A binder to this site on a DUF3303 domain-containing protein faces a chemically mixed surface. Strands, helices and loops bring together backbone groups that can hydrogen bond, nonpolar side chains that favor burial, and arginines that are costly to bury without a partner.

Target sequence: MYLVRRIYEVHPGQARKAATLVDKIGKAYEAAGSRSPSRVYFNSGTTPGTKNRVVMEWTDASLETPYREDRIRVDVSEWGAELSEISVGSEIEFWELMTEEKHLG

Starting nanobody: EVQLVESGGGVVQPGRSLRLSCAASGFTLSKYFMSWVRQAPGKGLEWIGDIFGPRGINYNPSLKSLVTISRDDSTNTLYLQMNSLRAEDTAIYYCAKEEWGNPLTFDLWGKGTLVTVSS

The predicted pose of the binder on its target:
């Protein structure tokens, strides 16, 4: 089980718009049954932390390779194009779930 | 026609540098996450890194000191600079376009370019 995070850096003033687009994209994949439920968070500079960021996160039961070829196609290209116009860059993170079987000692 | 064409591969001596190119047609590179991926003989695919937006470049941490990804928007071309090449860098090198909203899932691949590092 992995926590997956896609993190977007966006132009100043664009965090809420970007989060809107990212949430629509995540919900489309969830509705198609091709991804677990996602949550979208954003920081527009009104709270402590890294500004102008949007984070989408979900869980994935298996991640044997970062490259997946078996997929349900979902057309989110219009929202993706809008998001690309206001984005500076993006990162992806994979965090392994700790379980008792993985305990040291 | 939407396609990616890699070039610049060949036989190169250990310790040398090599720059690979990936020419895109039918779509604008800068609107997508674009990746370099390689496959050594008998091995699985290894992600090298990606580029998105004006300054979003990410690398596989194990390769970060050896490679540089860049993009020329005026020619719609992606580049991979590789330095201090070793025999273990022998592989087919692919450029790939990520499917929007589906991280590290590629819906368009080039045919690849072979790099052989041999003395």
């Amino acid at each position: 089980m992995y926590l997956v995070r896609r993190i977007y850096e966006v132009h100043p003033g664009q965090a809420r718009k970007a989060a809107t687009l990212v949430d629509k994209i995540g919900k489309a994949y969830e509705a198609a049954g091709s991804r677990s439920p996602s949550r979208v968070y954003f920081n527009s500079g009104t709270t402590p932390g890294t500004k102008n960021r949007v984070v989408m996160e979900w869980t994935d039961a298996s991640l044997e390779t970062p490259y997946r070829e078996d997929r349900i196609r979902v057309d989110v290209s219009e929202w993706g194009a809008e998001l690309s116009e206001i984005s500076v860059g993006s990162e992806i993170e994979f965090w392994e779930l700790m379980t008792e079987e993985k305990h040291l000692g | 026609e939407v396609q990616l064409v890699e070039s610049g591969g060949g036989v190169v001596q250990p310790g040398r540098s090599l720059r690979l190119s990936c020419a895109a047609s039918g779509f604008t590179l800068s609107k997508y996450f674009m990746s370099w991926v390689r496959q050594a003989p008998g091995k699985g695919l290894e992600w090298i890194g990606d580029i998105f937006g004006p300054r979003g470049i990410n690398y596989n941490p194990s390769l970060k000191s050896l490679v540089t990804i860049s993009r020329d928007d005026s020619t719609n071309t992606l580049y991979l600079q590789m330095n201090s090449l070793r025999a273990e860098d022998t592989a087919i090198y692919y450029c790939a376009k990520e499917e929007w909203g589906n991280p590290l899932t590629f819906d368009l691949w080039g045919k690849g370019t072979l790099v052989t590092v041999s003395s």

All structures and binding outcomes here are computed predictions, not measurements. Residues are numbered sequentially along each chain, with no antibody scheme. Every edit is in the binder, and each mutant is compared with the parent sequence, the best design so far.

## F33I and E99Q

In CDR1, F33 rests against target R6, Y8 and S90. In CDR3, E99 hydrogen bonds to target Y29 and pairs with target R71. When F33I and E99Q are introduced, predicted binding improves, and both are carried forward.

I33 keeps only target R6, Q99 just grazes target Y29, and binder D50 gains a salt bridge to target R6. The smaller isoleucine may make room for that pairing, though neither edit is isolated.

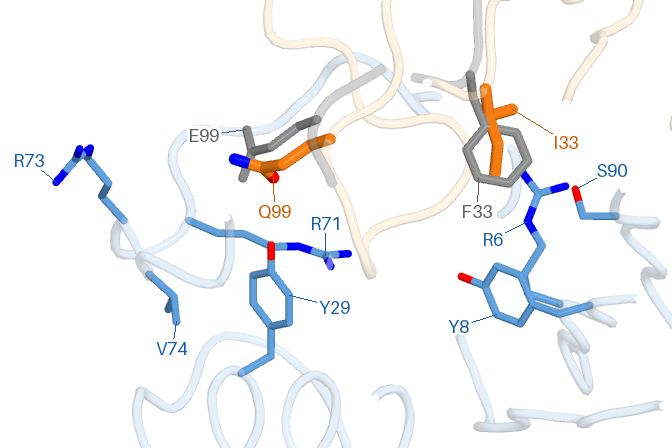
F33I and E99Q near target R6, Y8, Y29 and R71, with old side chains gray, new ones orange and target residues blue. Throughout, dashed lines are the polar contacts of just the one model drawn; the description keeps to bonds found in a majority of the models.

## I33E and F106Y

I33 touches target R6, and F106 in CDR3 lies against target Y67. In silico, the I33E and F106Y mutant's affinity declines, so the parent sequence stays.

E33 forms a salt bridge with target R6. Y106 meets target P66, which binder L104 leaves. The new charge pair may not repay the cost of stripping water from glutamate.

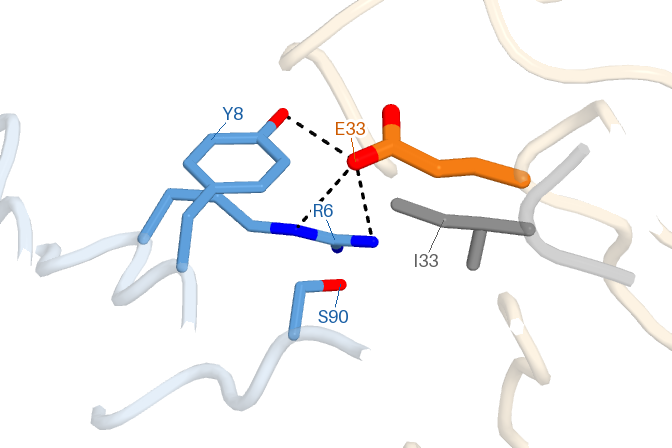
I33E beside target R6, Y8 and S90.

## T105G and F106Y

T105 in CDR3 brushes target P66, while F106 contacts target Y67. With T105G and F106Y, interaction with the target is predicted to be favored, and both join the parent sequence.

Y106 settles against target P66, and G105 skims target D70. CDR2 contacts also shift along the target strand. Removing the threonine side chain may let CDR3 seat the tyrosine ring better.

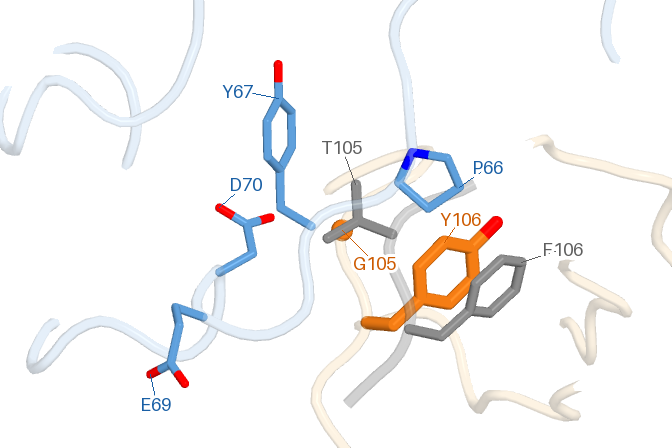
T105G and F106Y near target P66, Y67 and D70.

## P103Y and L104N

In CDR3, P103 nestles against target R6, M56 and W58, with a backbone hydrogen bond to target R35. L104 covers target I92. Upon P103Y and L104N, the modelled complex forms far less readily.

Y103 reaches target W58, I92 and F94 but lacks the backbone bond, and N104 makes only glancing contacts. Losing both a rigid proline and a nonpolar leucine probably spoils the fit to this largely hydrophobic patch.

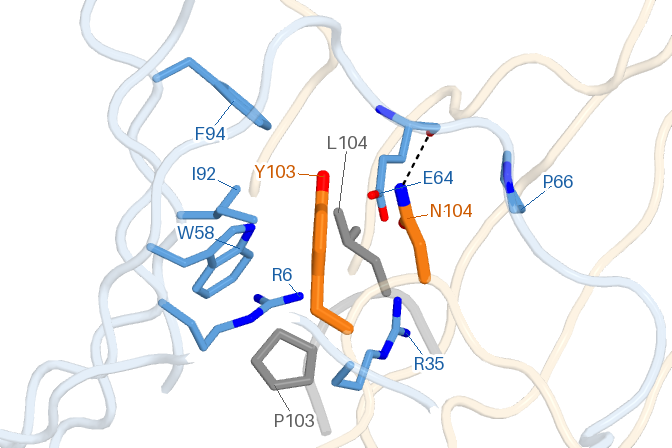
P103Y and L104N among target R35, W58, I92 and F94.

## F52Y and N58S

In CDR2, F52 lies along target S87 to S90, and N58 hydrogen bonds to the backbone of target S90 and I92. When F52Y and N58S enter the parent sequence, predicted binding falls sharply.

Y52 exchanges target V88 for Y8, and S58 makes neither hydrogen bond. Serine is probably too short to replace an amide that can both donate to and accept from the strand.

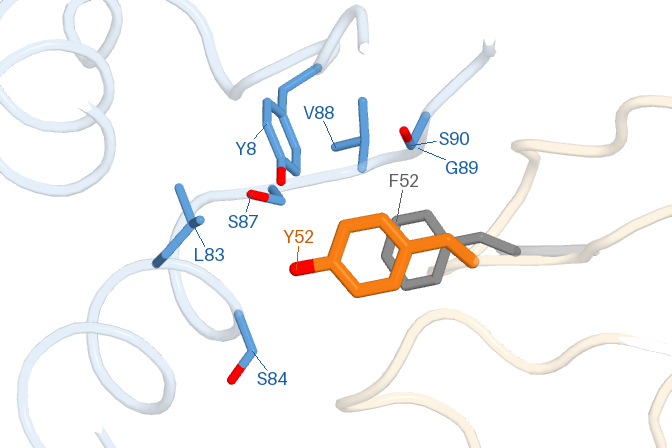
F52Y beside target Y8 and S87 to S90.

## G101H and D107E

In CDR3, G101 lightly touches target Y8, I25, G26, M56 and L83, while D107 has no lasting target contact. The computed affinity of the G101H and D107E mutant drops far below that of the parent sequence.

H101 hydrogen bonds to target Y8 and S84, and E107 stays unengaged. Binder I33, F52 and Q99 each lose an interaction, suggesting that histidine fits only by displacing other parts of the interface.

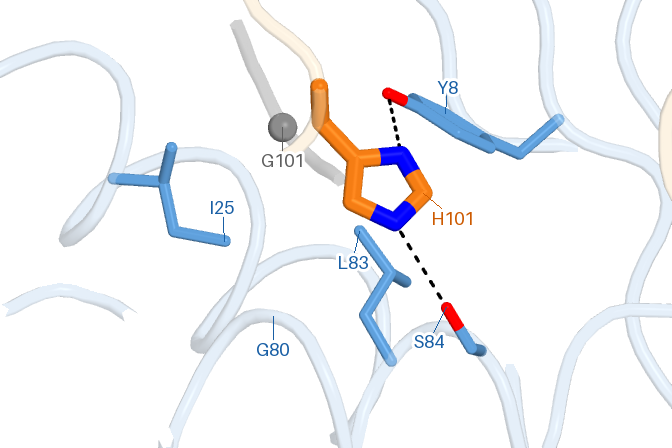
G101H near target Y8, G80, L83 and S84.

## W100V and L108Q

W100 in CDR3 spreads across target Y8, G80, L83, S84 and S87, hydrogen bonding to S84. Binder L108 has no steady target partner. With W100V and L108Q, interaction is expected to be strongly disfavored.

V100 keeps only target G80 and adds a backbone bond to target Y29, while Q108 remains off the interface. Loss of the broad indole ring is a likely cause, but L108Q may contribute.

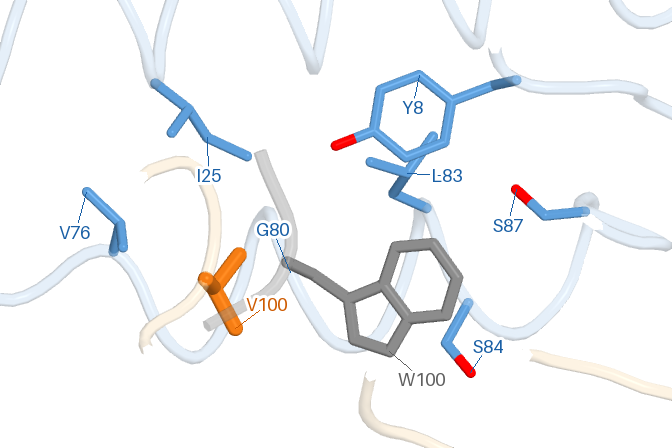
W100V facing target Y8, G80, L83 and S84.

## D50W

D50 in CDR2 forms a salt bridge with target R6. Upon D50W, the complex is predicted to form much less readily.

No reliable bound arrangement emerges, so the new contacts are unknown. Tryptophan removes the arginine's charge partner and adds bulk, and either could be responsible.

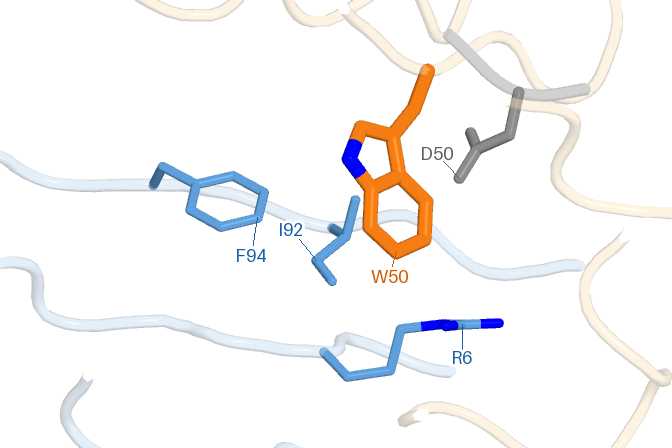
D50W near target R6, I92 and F94.

## I33P and G105L

I33 sits against target R6 and S90, and G105 grazes target D70. When I33P and G105L are introduced, predicted binding declines steeply.

This mutant cannot be placed on the target with confidence. Proline removes a backbone hydrogen bond donor, and leucine disfavors conformations open to glycine, so either loop may be distorted.

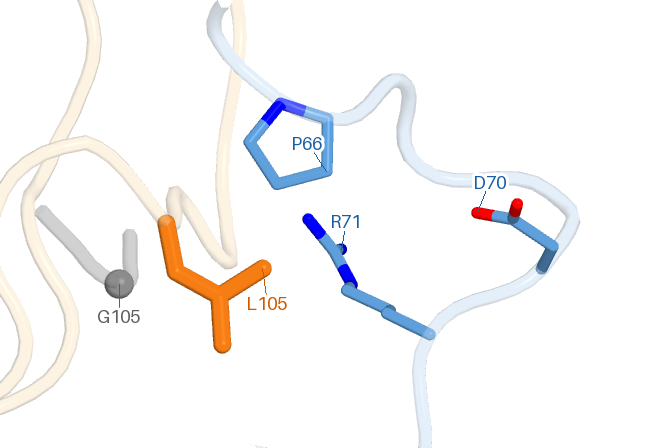
G105L near target P66, D70 and R71.

## W100V

W100 spans target Y8 and the helix carrying G80, L83 and S84. In silico, affinity declines with W100V alone.

Valine touches target G80 and L83 but loses Y8, S84 and S87, so nonpolar character seems insufficient without reach. The decline is milder than with L108Q included, suggesting that binder L108 matters indirectly, perhaps by supporting the loop.

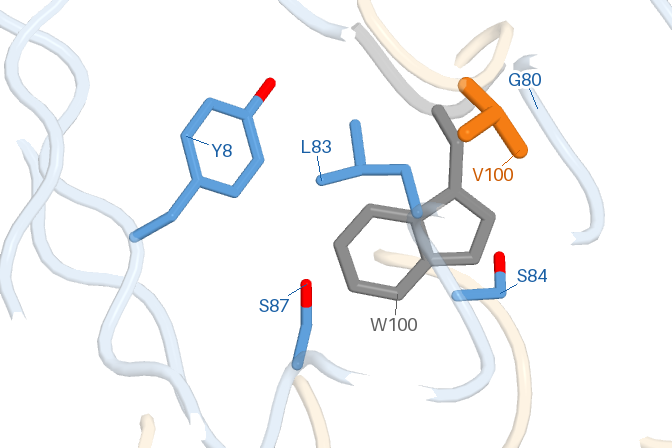
W100V beside target Y8, G80, L83, S84 and S87.

## Q99K and P103S

Q99 now hydrogen bonds to target Y29, and P103 engages target R6, R35, M56 and W58. With Q99K and P103S, the modelled interaction is heavily disfavored.

K99 bonds instead to the backbone of target V74, S103 makes only faint contacts, and binder N102 loses its bond to target R35. A small, polar serine probably neither fills proline's place nor holds the loop's shape.

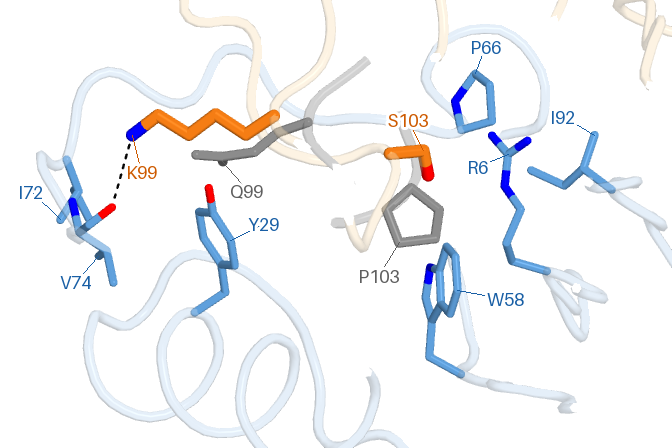
Q99K and P103S near target R6, Y29, W58 and V74.

## F52Y and P54E

F52 follows target S87 to S90, and P54, also in CDR2, brushes target V88. Upon F52Y and P54E, the predicted complex forms less readily.

Y52 again trades target V88 for Y8, while E54 bonds to target V88 backbone to backbone. Binder K31 and Q99 lose hydrogen bonds, as in the earlier F52Y mutant, hinting that the added hydroxyl shifts the binder.

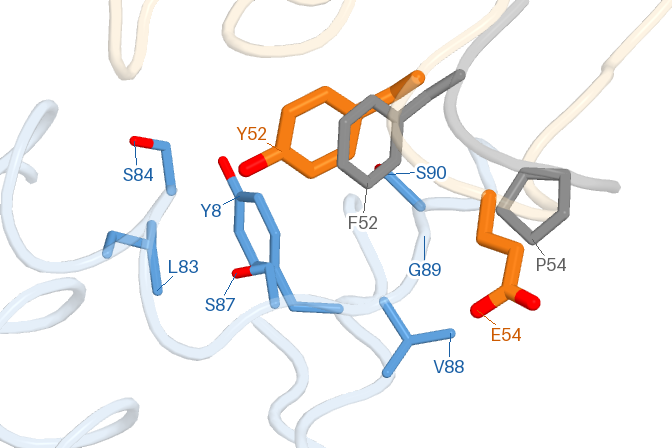
F52Y and P54E near target Y8, S84 and V88.

## Y106F and D107N

Y106 rests on target P66, and D107 makes no stable target contact. When Y106F and D107N are introduced, computed binding weakens.

F106 returns to target Y67, and N107 remains unengaged. The hydroxyl appears to influence where the ring sits, although losing the neighboring charge may also matter.

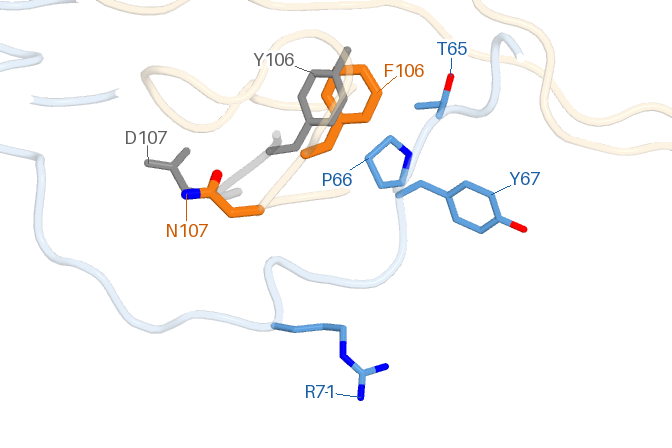
Y106F and D107N near target P66, Y67 and R71.

## G56S

G56 in CDR2 only just reaches target S90. In silico, the G56S mutant's affinity improves, and it becomes the parent sequence.

S56 hydrogen bonds to the backbone of target S90, while binder F52 gives up its contact with that residue. A small hydroxyl probably satisfies an exposed backbone group without crowding the strand.

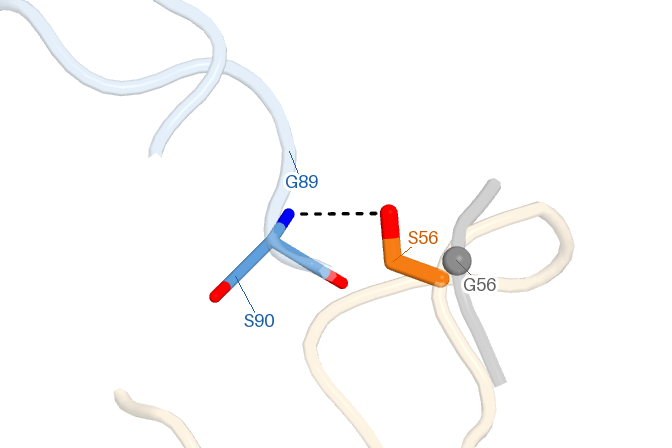
G56S beside target G89 and S90.

## N58W and P103R

Binder N58 holds the backbone of target S90 and I92, and P103 fits against target R6, M56 and W58. With N58W and P103R, interaction is predicted to be greatly disfavored.

There is no trustworthy bound structure to inspect. Plausibly, tryptophan cannot reproduce the amide's hydrogen bonds, and arginine brings unwelcome positive charge near target R6 and R35.

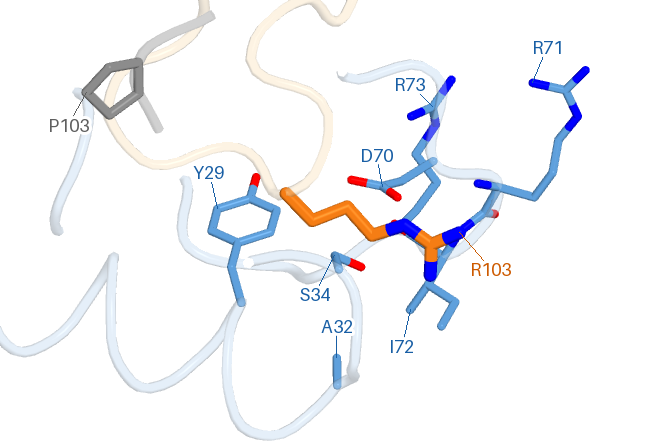
P103R laid onto the earlier design's pose, near target Y29, D70, R71 and R73.

## W100T

W100 covers target Y8, G80, L83, S84 and S87. Upon W100T, the modelled complex forms less readily, and the parent sequence stays.

T100 touches target G80, L83 and S84 but loses the hydrogen bond to S84 and the reach to Y8 and S87. Like valine, threonine appears too small for this surface.

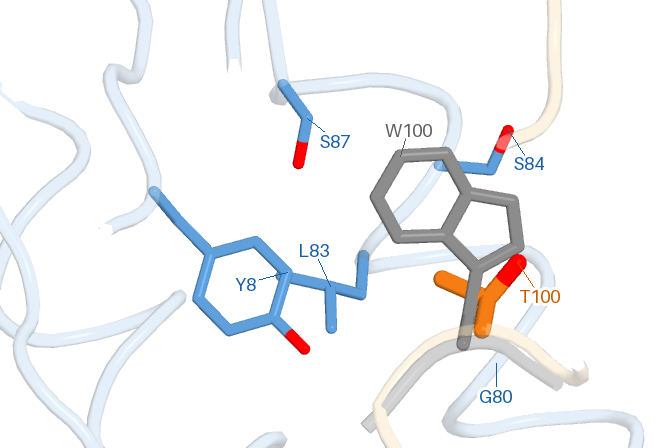
W100T facing target Y8, G80, L83, S84 and S87.

## The resulting design

The best design carries F33I, G56S, E99Q, T105G and F106Y. Its predicted binding is far better than that of the starting nanobody, with moderate confidence in the modelled interface.

Final sequence: EVQLVESGGGVVQPGRSLRLSCAASGFTLSKYIMSWVRQAPGKGLEWIGDIFGPRSINYNPSLKSLVTISRDDSTNTLYLQMNSLRAEDTAIYYCAKEQWGNPLGYDLWGKGTLVTVSS

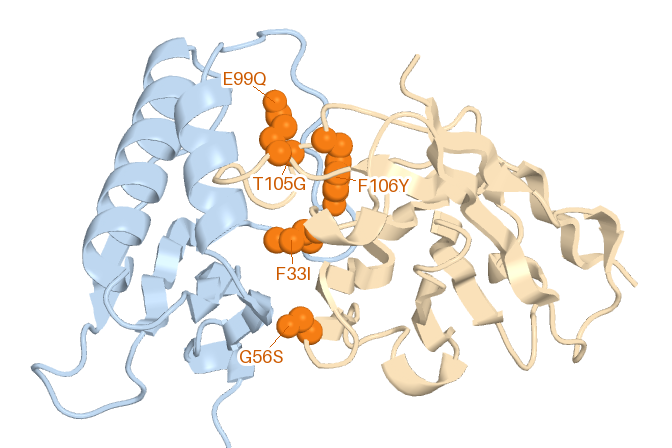
The final complex, with the target pale blue, the binder pale orange and side chains that differ from the start as orange spheres.

In the binder's CDR3, the predictions favor a large aromatic at 100, spanning target Y8 and the adjacent helix. In CDR2, they favor aspartate at 50 opposite target R6 and a small hydroxyl at 56 for the backbone of target S90. Single edits support these preferences.

Paired edits give less certain guidance. They point to isoleucine at binder position 33, phenylalanine at 52, asparagine at 58 for the strand backbone, and glutamine at 99 near target Y29. They also suggest glycines at 101 and 105, proline at 103 against target M56 and W58, and tyrosine at 106 against target P66.

The predictions argue against shrinking binder W100, putting bulk in place of D50 or the CDR3 glycines, and replacing P103. They favor new polar contacts that leave the surrounding packing largely intact.